# Designing a minibinder for a cobra phospholipase

How can a small helical protein grip a surface that is greasy in some places and charged in others? The site on acidic phospholipase A2 5 from Naja sagittifera mixes aromatic rings, charged side chains and loops with exposed backbone. A binder has to cover the nonpolar parts while offering partners to any polar groups it shields from water.

Target sequence: NTYQFRNMIQCTVPSRSWWDFADYGCYCGCGSGTPVDDLDRCCQVHCNCYRQAGEISGCRPKFKTYTYECSGGTLTCKGDNNACAASSCDCDRLAAICFAGAPYNDNNYNIDLKARCN

Starting binder: QTLRELFPGASERELRKYAEAPSDVSHIKRLAAKARANGRPSPSEADLAELDRLFDRVEHAVRDGAPSFDEAYERFMEPVIEKAVYFFN

The two are predicted to dock like this:
């Protein structure tokens, strides 16, 4: 679920507040338009991942509680997740890893969505 | 009553995290207003009022001997995050 995703981001990017990723570019907060940079592309992939996971019957990735572990520098989705939980966890895991590898540009935080994300 | 008195064994990092809880509420409210301004789904006024009540419950859970602020936060913020998740990720 989204609270677990917040904790994953805190684990992979401990140097930043998770709120730095909640209103960034066009897709971190999910939306539309052309991604503004690599970090925004991480978010676009995450949004599309959720859309695909949501095609599983009864699966709501934002709300699905899964099991995971973040320790020793390794973020792992555990084996006792059902199909919905496994997909949701993998969406979040890959995004948290992607965030850790992407440059953060302060100029792309809290942008004008109407003007720039069409 | 100070956060240090409520959490006598807490590190400086933990105390800073506890102090940021009102900021989390402010962030959610600002993002909800931005979503409404852009015609996107946003938390209802009832959900935002529940958020304020849940932060009050975190403070009371601390007084009632919760093992840590993080545990109290997880216990009481999960329902609010579930309601608000449409607007952040």
């Amino acid at each position: 679920n989204t609270y677990q995703f917040r904790n994953m981001i805190q684990c992979t990017v401990p140097s930043r507040s998770w709120w730095d990723f909640a209103d960034y570019g066009c897709y971190c907060g999910c939306g539309s338009g052309t991604p503004v940079d690599d970090l925004d592309r991480c978010c676009q992939v995450h949004c599309n991942c959720y859309r695909q996971a949501g095609e599983i019957s009864g699966c709501r990735p934002k709300f699905k509680t899964y099991t995971y572990e973040c320790s020793g520098g390794t973020l792992t989705c555990k084996g006792d997740n059902n199909a919905c939980a496994a997909s949701s966890c993998d969406c979040d895991r890959l995004a948290a890893i992607c965030f850790a590898g992407a440059p953060y540009n302060d100029n792309n935080y809290n942008i004008d969505l109407k003007a720039r994300c069409n | 009553q100070t956060l240090r008195e409520l959490f006598p064994g807490a590190s400086e990092r933990e105390l800073r995290k506890y102090a940021e809880a009102p900021s989390d509420v402010s962030h959610i409210k600002r993002l909800a207003a931005k979503a409404r301004a852009n015609g996107r789904p946003s938390p209802s006024e009832a959900d935002l009022a529940e958020l304020d009540r849940l932060f009050d419950r975190v403070e009371h859970a601390v007084r009632d001997g919760a093992p840590s602020f993080d545990e109290a936060y997880e216990r009481f913020m999960e329902p609010v995050i579930e309601k608000a998740v449409y607007f952040f990720n």

The structures and binding effects described here are believable, but all are computed rather than measured. Each variant adds mutations to the template, meaning the best binder so far.

## 1. T2→S/G9→R

The starting binder has no reliably modelled position on the target, so its contacts are unknown. What happens when one loop residue loses a methyl group and another gains a long, positive side chain?

Result: The rank is essentially unchanged, and the template stays. The binder's placement remains uncertain.

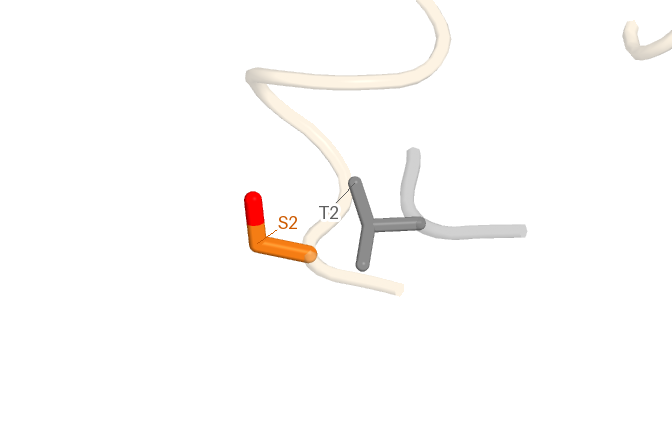
Binder mutation T2→S, with the old binder laid onto the new pose, shows the old side chain in gray and the new in orange, while target residues, otherwise blue, are too distant to appear. These views use one predicted model apiece and draw its polar contacts as dashes; the description keeps to bonds found in a majority of the models.

## 2. I28→L/F55→Y

Neither I28 in binder helix 1 nor F55 in helix 2 has a known partner yet. Does it matter if the first shifts its branch point and the second gains a hydroxyl?

Result: Computed binding holds level. The model still cannot place the binder, and neither mutation is kept.

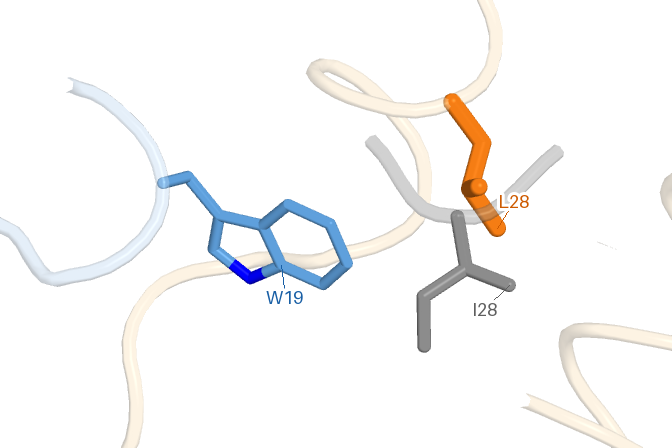
Binder mutation I28→L is shown beside target W19.

## 3. N38→D/V85→L/N89→E

Two binder asparagines become acids, and a valine in helix 3 grows into leucine, all at positions with undefined contacts. How does the model respond?

Result: This variant ranks lower and is dropped. Extra negative charge may suit an acidic target poorly, but there is no dependable structure to support that explanation.

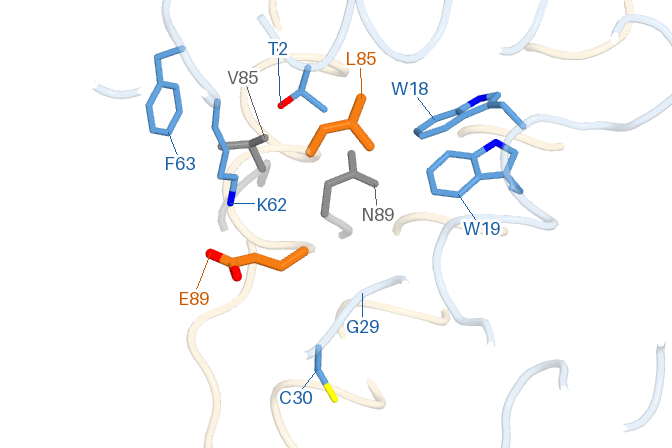
Binder mutations N89→E/V85→L appear with target T2, W18, W19, G29, C30, K62 and F63.

## 4. T2→S/K83→L

The loop serine returns, now with a swap from lysine to leucine in binder helix 3. Neither old residue has assignable contacts. What does this pairing do?

Result: Computed binding goes up sharply, and this variant becomes the template. The binder now has a well-defined placement, although neither new residue consistently touches the target. Because T2→S brings no gain in variant 1, K83→L is the likelier cause, though it is not tested alone. Leucine may stabilize the binder's own helix packing.

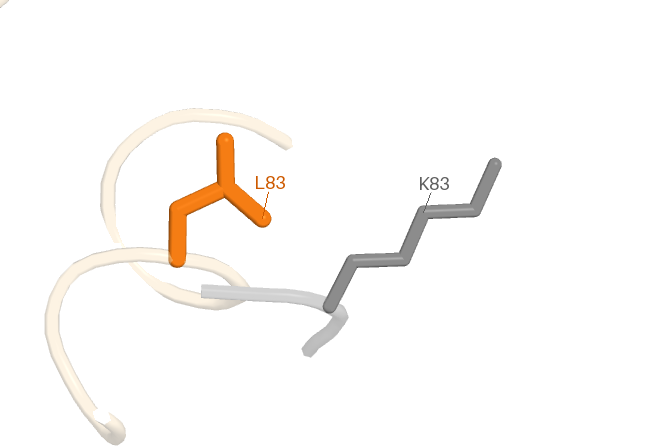
Binder mutation K83→L is shown with the old binder laid onto the new pose and no target residue in range.

## 5. H27→T/N38→Q

In helix 1, binder H27 rests against target W19, and binder N38 against target L113. What follows from replacing the ring with threonine and lengthening the amide?

Result: By the model, the variant is less likely to bind, so the template stays. Binder T27 still meets target W19, while binder Q38 hydrogen-bonds to target D112 and makes a backbone hydrogen bond with target K114. New packing appears elsewhere, but binder R30 loses its salt bridge to target D23 and its hydrogen bond to target N110, and binder K34 leaves target L113. Those losses may outweigh the gains.

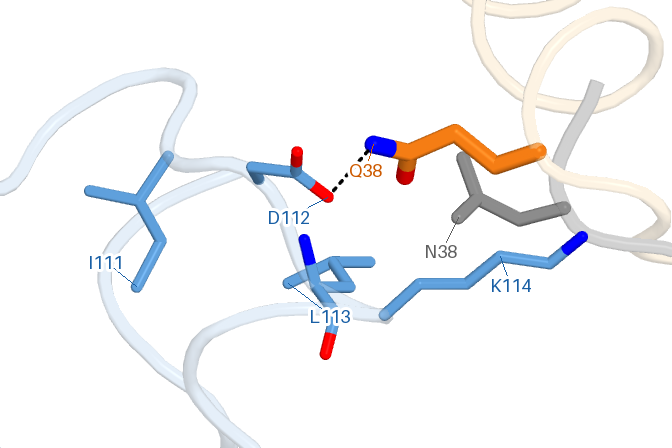
Binder mutation N38→Q is shown with target I111, D112, L113 and K114.

## 6. E20→D/D24→M

Binder E20 forms a salt bridge with target R6, and binder D24 both hydrogen-bonds to and lies against target W19. How does helix 1 fare with one acid shortened and the other made nonpolar?

Result: It ranks far lower, and the mutations are discarded. The binder no longer has a clear placement. Aspartate may fall short of the arginine, and methionine is a poor hydrogen-bond acceptor, but the two effects cannot be separated here.

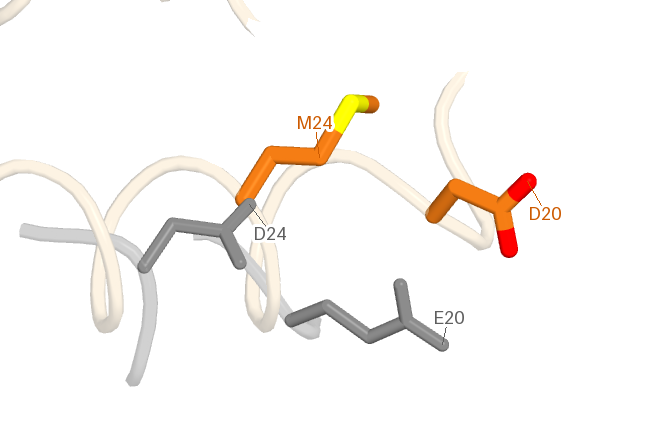
Binder mutations D24→M/E20→D are shown with the old binder laid onto the new pose and no target residue nearby.

## 7. H27→L/R40→Y/N89→Y

Binder H27 touches target W19, and the binder's loop residue R40 grazes target G29, C30, G31 and L113. The binder's last residue, N89, lies against target C30 and C47 and hydrogen-bonds to the target backbone at Y27, C30 and C43. What do a leucine and two tyrosines change?

Result: Computed binding goes down steeply, and the template stands. With the placement now uncertain, one plausible reading is that tyrosine is too bulky for the backbone-lined space around binder N89, though any of the mutations could contribute.

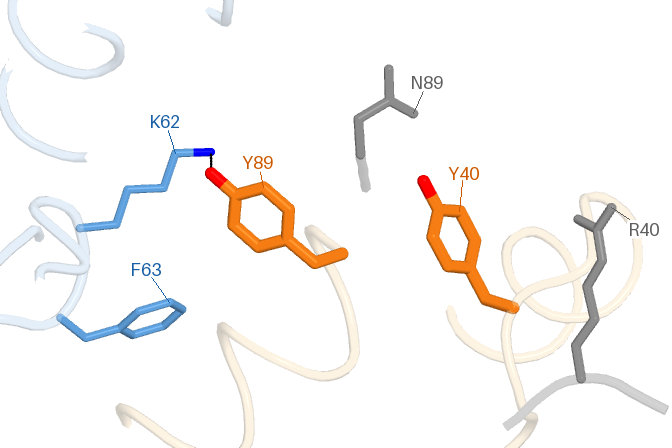
Binder mutations N89→Y/R40→Y appear with target K62 and F63, with the old binder laid onto the new pose.

## 8. R30→T/F88→D

Binder R30, in helix 1, pairs with the charge of target D23 and hydrogen-bonds to target Y109 and N110. Binder F88, in the tail, nestles against target W18, W19 and A22 and shares a backbone hydrogen bond with target K62. What if both become small and polar?

Result: The model finds binding far less likely and cannot settle on an arrangement. The variant is set aside. Losing a salt bridge while putting a charge against aromatic rings probably disrupts two parts of the interface at once.

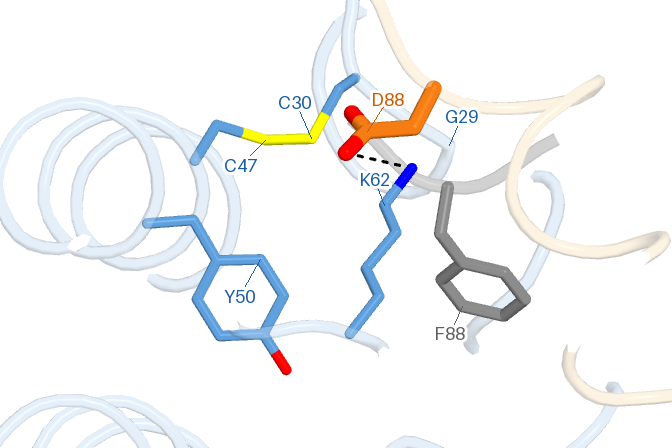
Binder mutation F88→D appears with target G29, C30, C47, Y50 and K62, with the old binder laid onto the new pose.

## 9. D24→A/R53→A

Binder D24 touches and hydrogen-bonds to target W19, whereas binder R53, in helix 2, has no regular target partner. What does trimming both to alanine do?

Result: The rank hardly moves, and the template is retained. Binder A24 only brushes target W19, but binder V80 now reaches that ring. Binder E20 gains a hydrogen bond to target W18, and binder N89 a backbone one with target H46. The aspartate's hydrogen bond therefore seems replaceable.

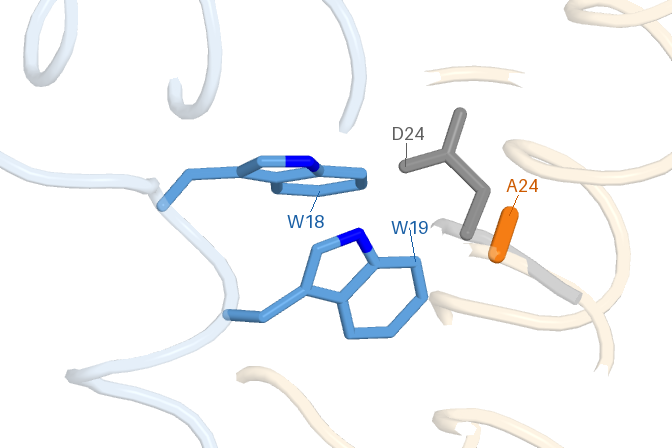
Binder mutation D24→A is shown beside target W18 and W19.

## 10. K34→W/N38→W/F87→W

Binder K34, in helix 1, forms a salt bridge with target D23 and hydrogen-bonds to target N110 and the backbone of I111. Like binder N38, it also leans on target L113. Binder F87, in helix 3, skims target A22 and G29. How do three tryptophans compare?

Result: They rank much lower and are not kept. No reliable complex emerges. Tryptophan cannot replace lysine's charge, and the large rings may crowd the interface.

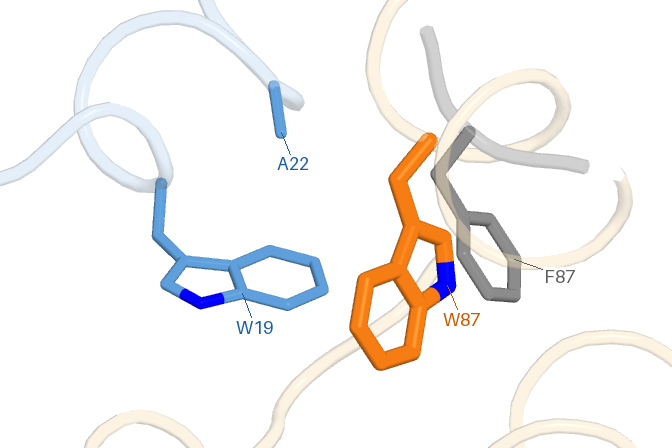
Binder mutation F87→W is shown with target W19 and A22.

## 11. G9→R/F55→Y

Binder G9, in a loop, and F55, in helix 2, make no lasting target contact. What do these mutations from variants 1 and 2 do together on the present template?

Result: Computed binding goes up, giving a new template. Neither new side chain engages the target, although binder R40 gains a hydrogen bond to the backbone of target C30. The benefit is presumably indirect and may depend on the binder already having a defined placement.

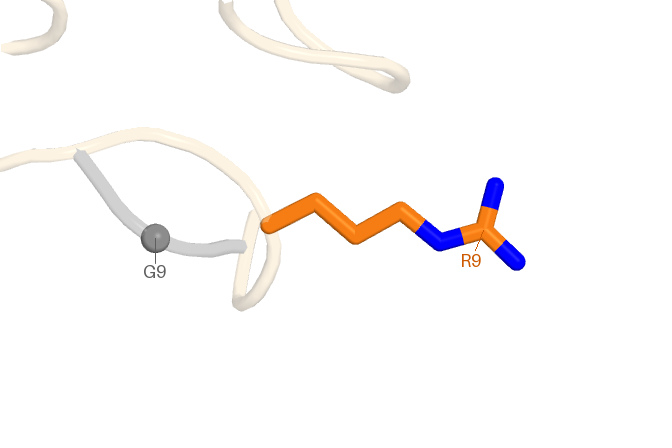
Binder mutation G9→R is shown with the old binder laid onto the new pose and no target residue close enough to draw.

## 12. K29→R/V62→A/P79→L

Each binder helix receives one mutation, always at a residue without a consistent target partner. Where does this combination rank?

Result: It ranks higher and becomes the template. The new residues also stay off the target, so contacts do not explain the gain. Replacing proline, which lacks a backbone NH, might steady helix 3, but that mutation is not isolated.

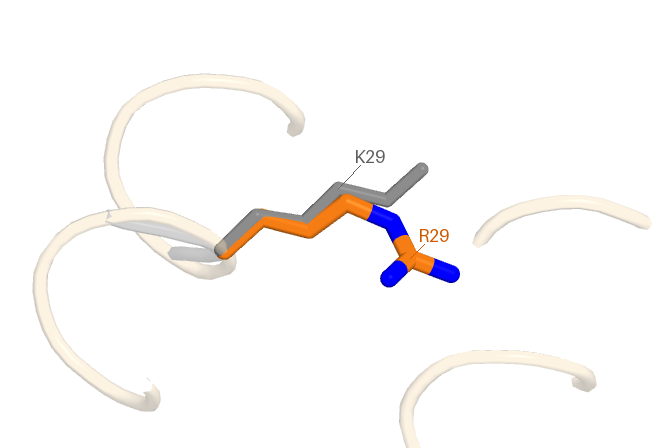
Binder mutation K29→R is shown with no target residue in range.

## 13. M77→W/N89→T

Binder M77, in helix 3, just reaches target R6, and binder N89 sits against target C30 and C47. What comes of enlarging the first and making the second threonine?

Result: The variant is about as likely to bind, by the model, and is not adopted. Binder W77 lies against target Y3 and R6. Binder T89 touches target C30 and makes hydrogen bonds involving backbone with target C30 and H46. Such gains may be offset by lost packing, including binder I81 with target T2 and binder A84 with target W19.

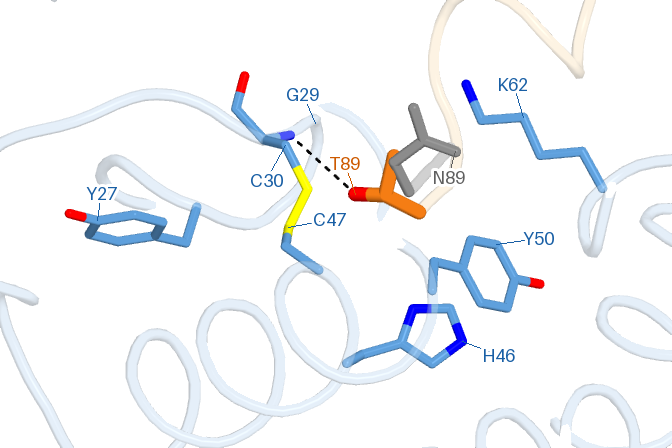
Binder mutation N89→T appears among target Y27, G29, C30, H46, C47, Y50 and K62.

## 14. R40→L/F88→I

Binder R40 now hydrogen-bonds to the backbone of target G29, while binder F88 covers target W18, W19 and A22. How do branched hydrocarbons serve in their place?

Result: Computed binding is little changed, so the template remains. Binder L40 only grazes target L113. Binder I88 fits against target F5, W18 and A22, with a backbone hydrogen bond to target K62. Position 88 thus appears to accept a nonpolar side chain without a ring.

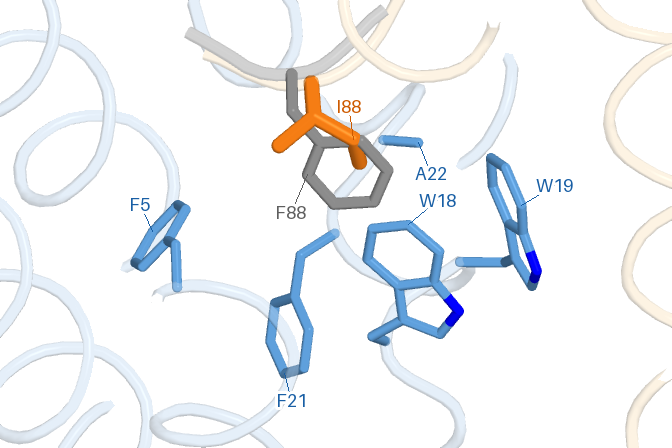
Binder mutation F88→I is shown with target F5, W18, W19, F21 and A22.

## 15. H27→V/A49→I

Binder H27 rests on target W19, and binder A49, in helix 2, has no persistent target contact. What happens when both become more hydrophobic?

Result: The two designs rank about equally, and the template is kept. Binder V27 preserves the contact with target W19, suggesting that histidine is not essential. Unlike in variant 5, binder R30 loses no contacts, which may explain the different outcome.

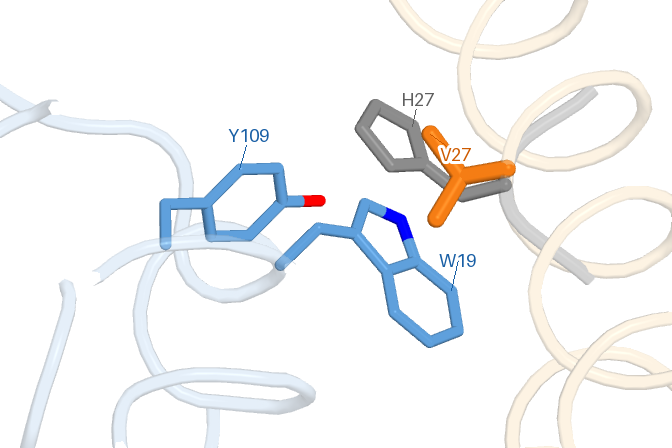
Binder mutation H27→V is shown with target W19 and Y109.

## What this target wants from a binder

The best design is variant 12, which ranks far higher than the start and has a confidently predicted interface. It carries T2→S/G9→R/K29→R/F55→Y/V62→A/P79→L/K83→L.

Final binder: QSLRELFPRASERELRKYAEAPSDVSHIRRLAAKARANGRPSPSEADLAELDRLYDRVEHAARDGAPSFDEAYERFMELVIELAVYFFN

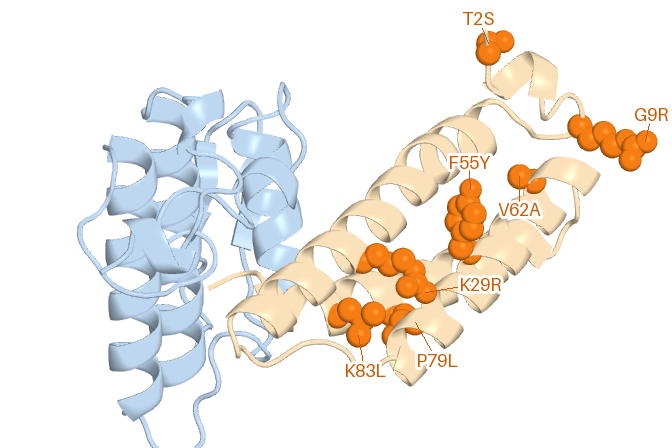
The final complex shows the target in pale blue, the binder in pale orange, and side chains that differ from the start as orange spheres.

The predictions favor a largely nonpolar cover for target W18 and W19, supplied by binder H27, I28, L31, I81, A84 and F88, with binder V85 against target T2, K62 and F63. Valine at binder position 27, isoleucine at 88 and alanine at 24 appear tolerated.

They also favor long, positive side chains at binder positions 30 and 34, which pair with target D23 and hydrogen-bond to the target loop from Y109 to I111. A small polar residue, asparagine or threonine, suits binder position 89 beside target C30.

The model disfavors combinations that remove those positive charges, put acids at binder positions 88 or 89, or crowd the interface with large rings, as well as the pair E20→D/D24→M. These warnings all come from grouped mutations. None of the retained mutations consistently touches the target, so the predictions favor preserving the contact residues and adjusting the scaffold that holds them.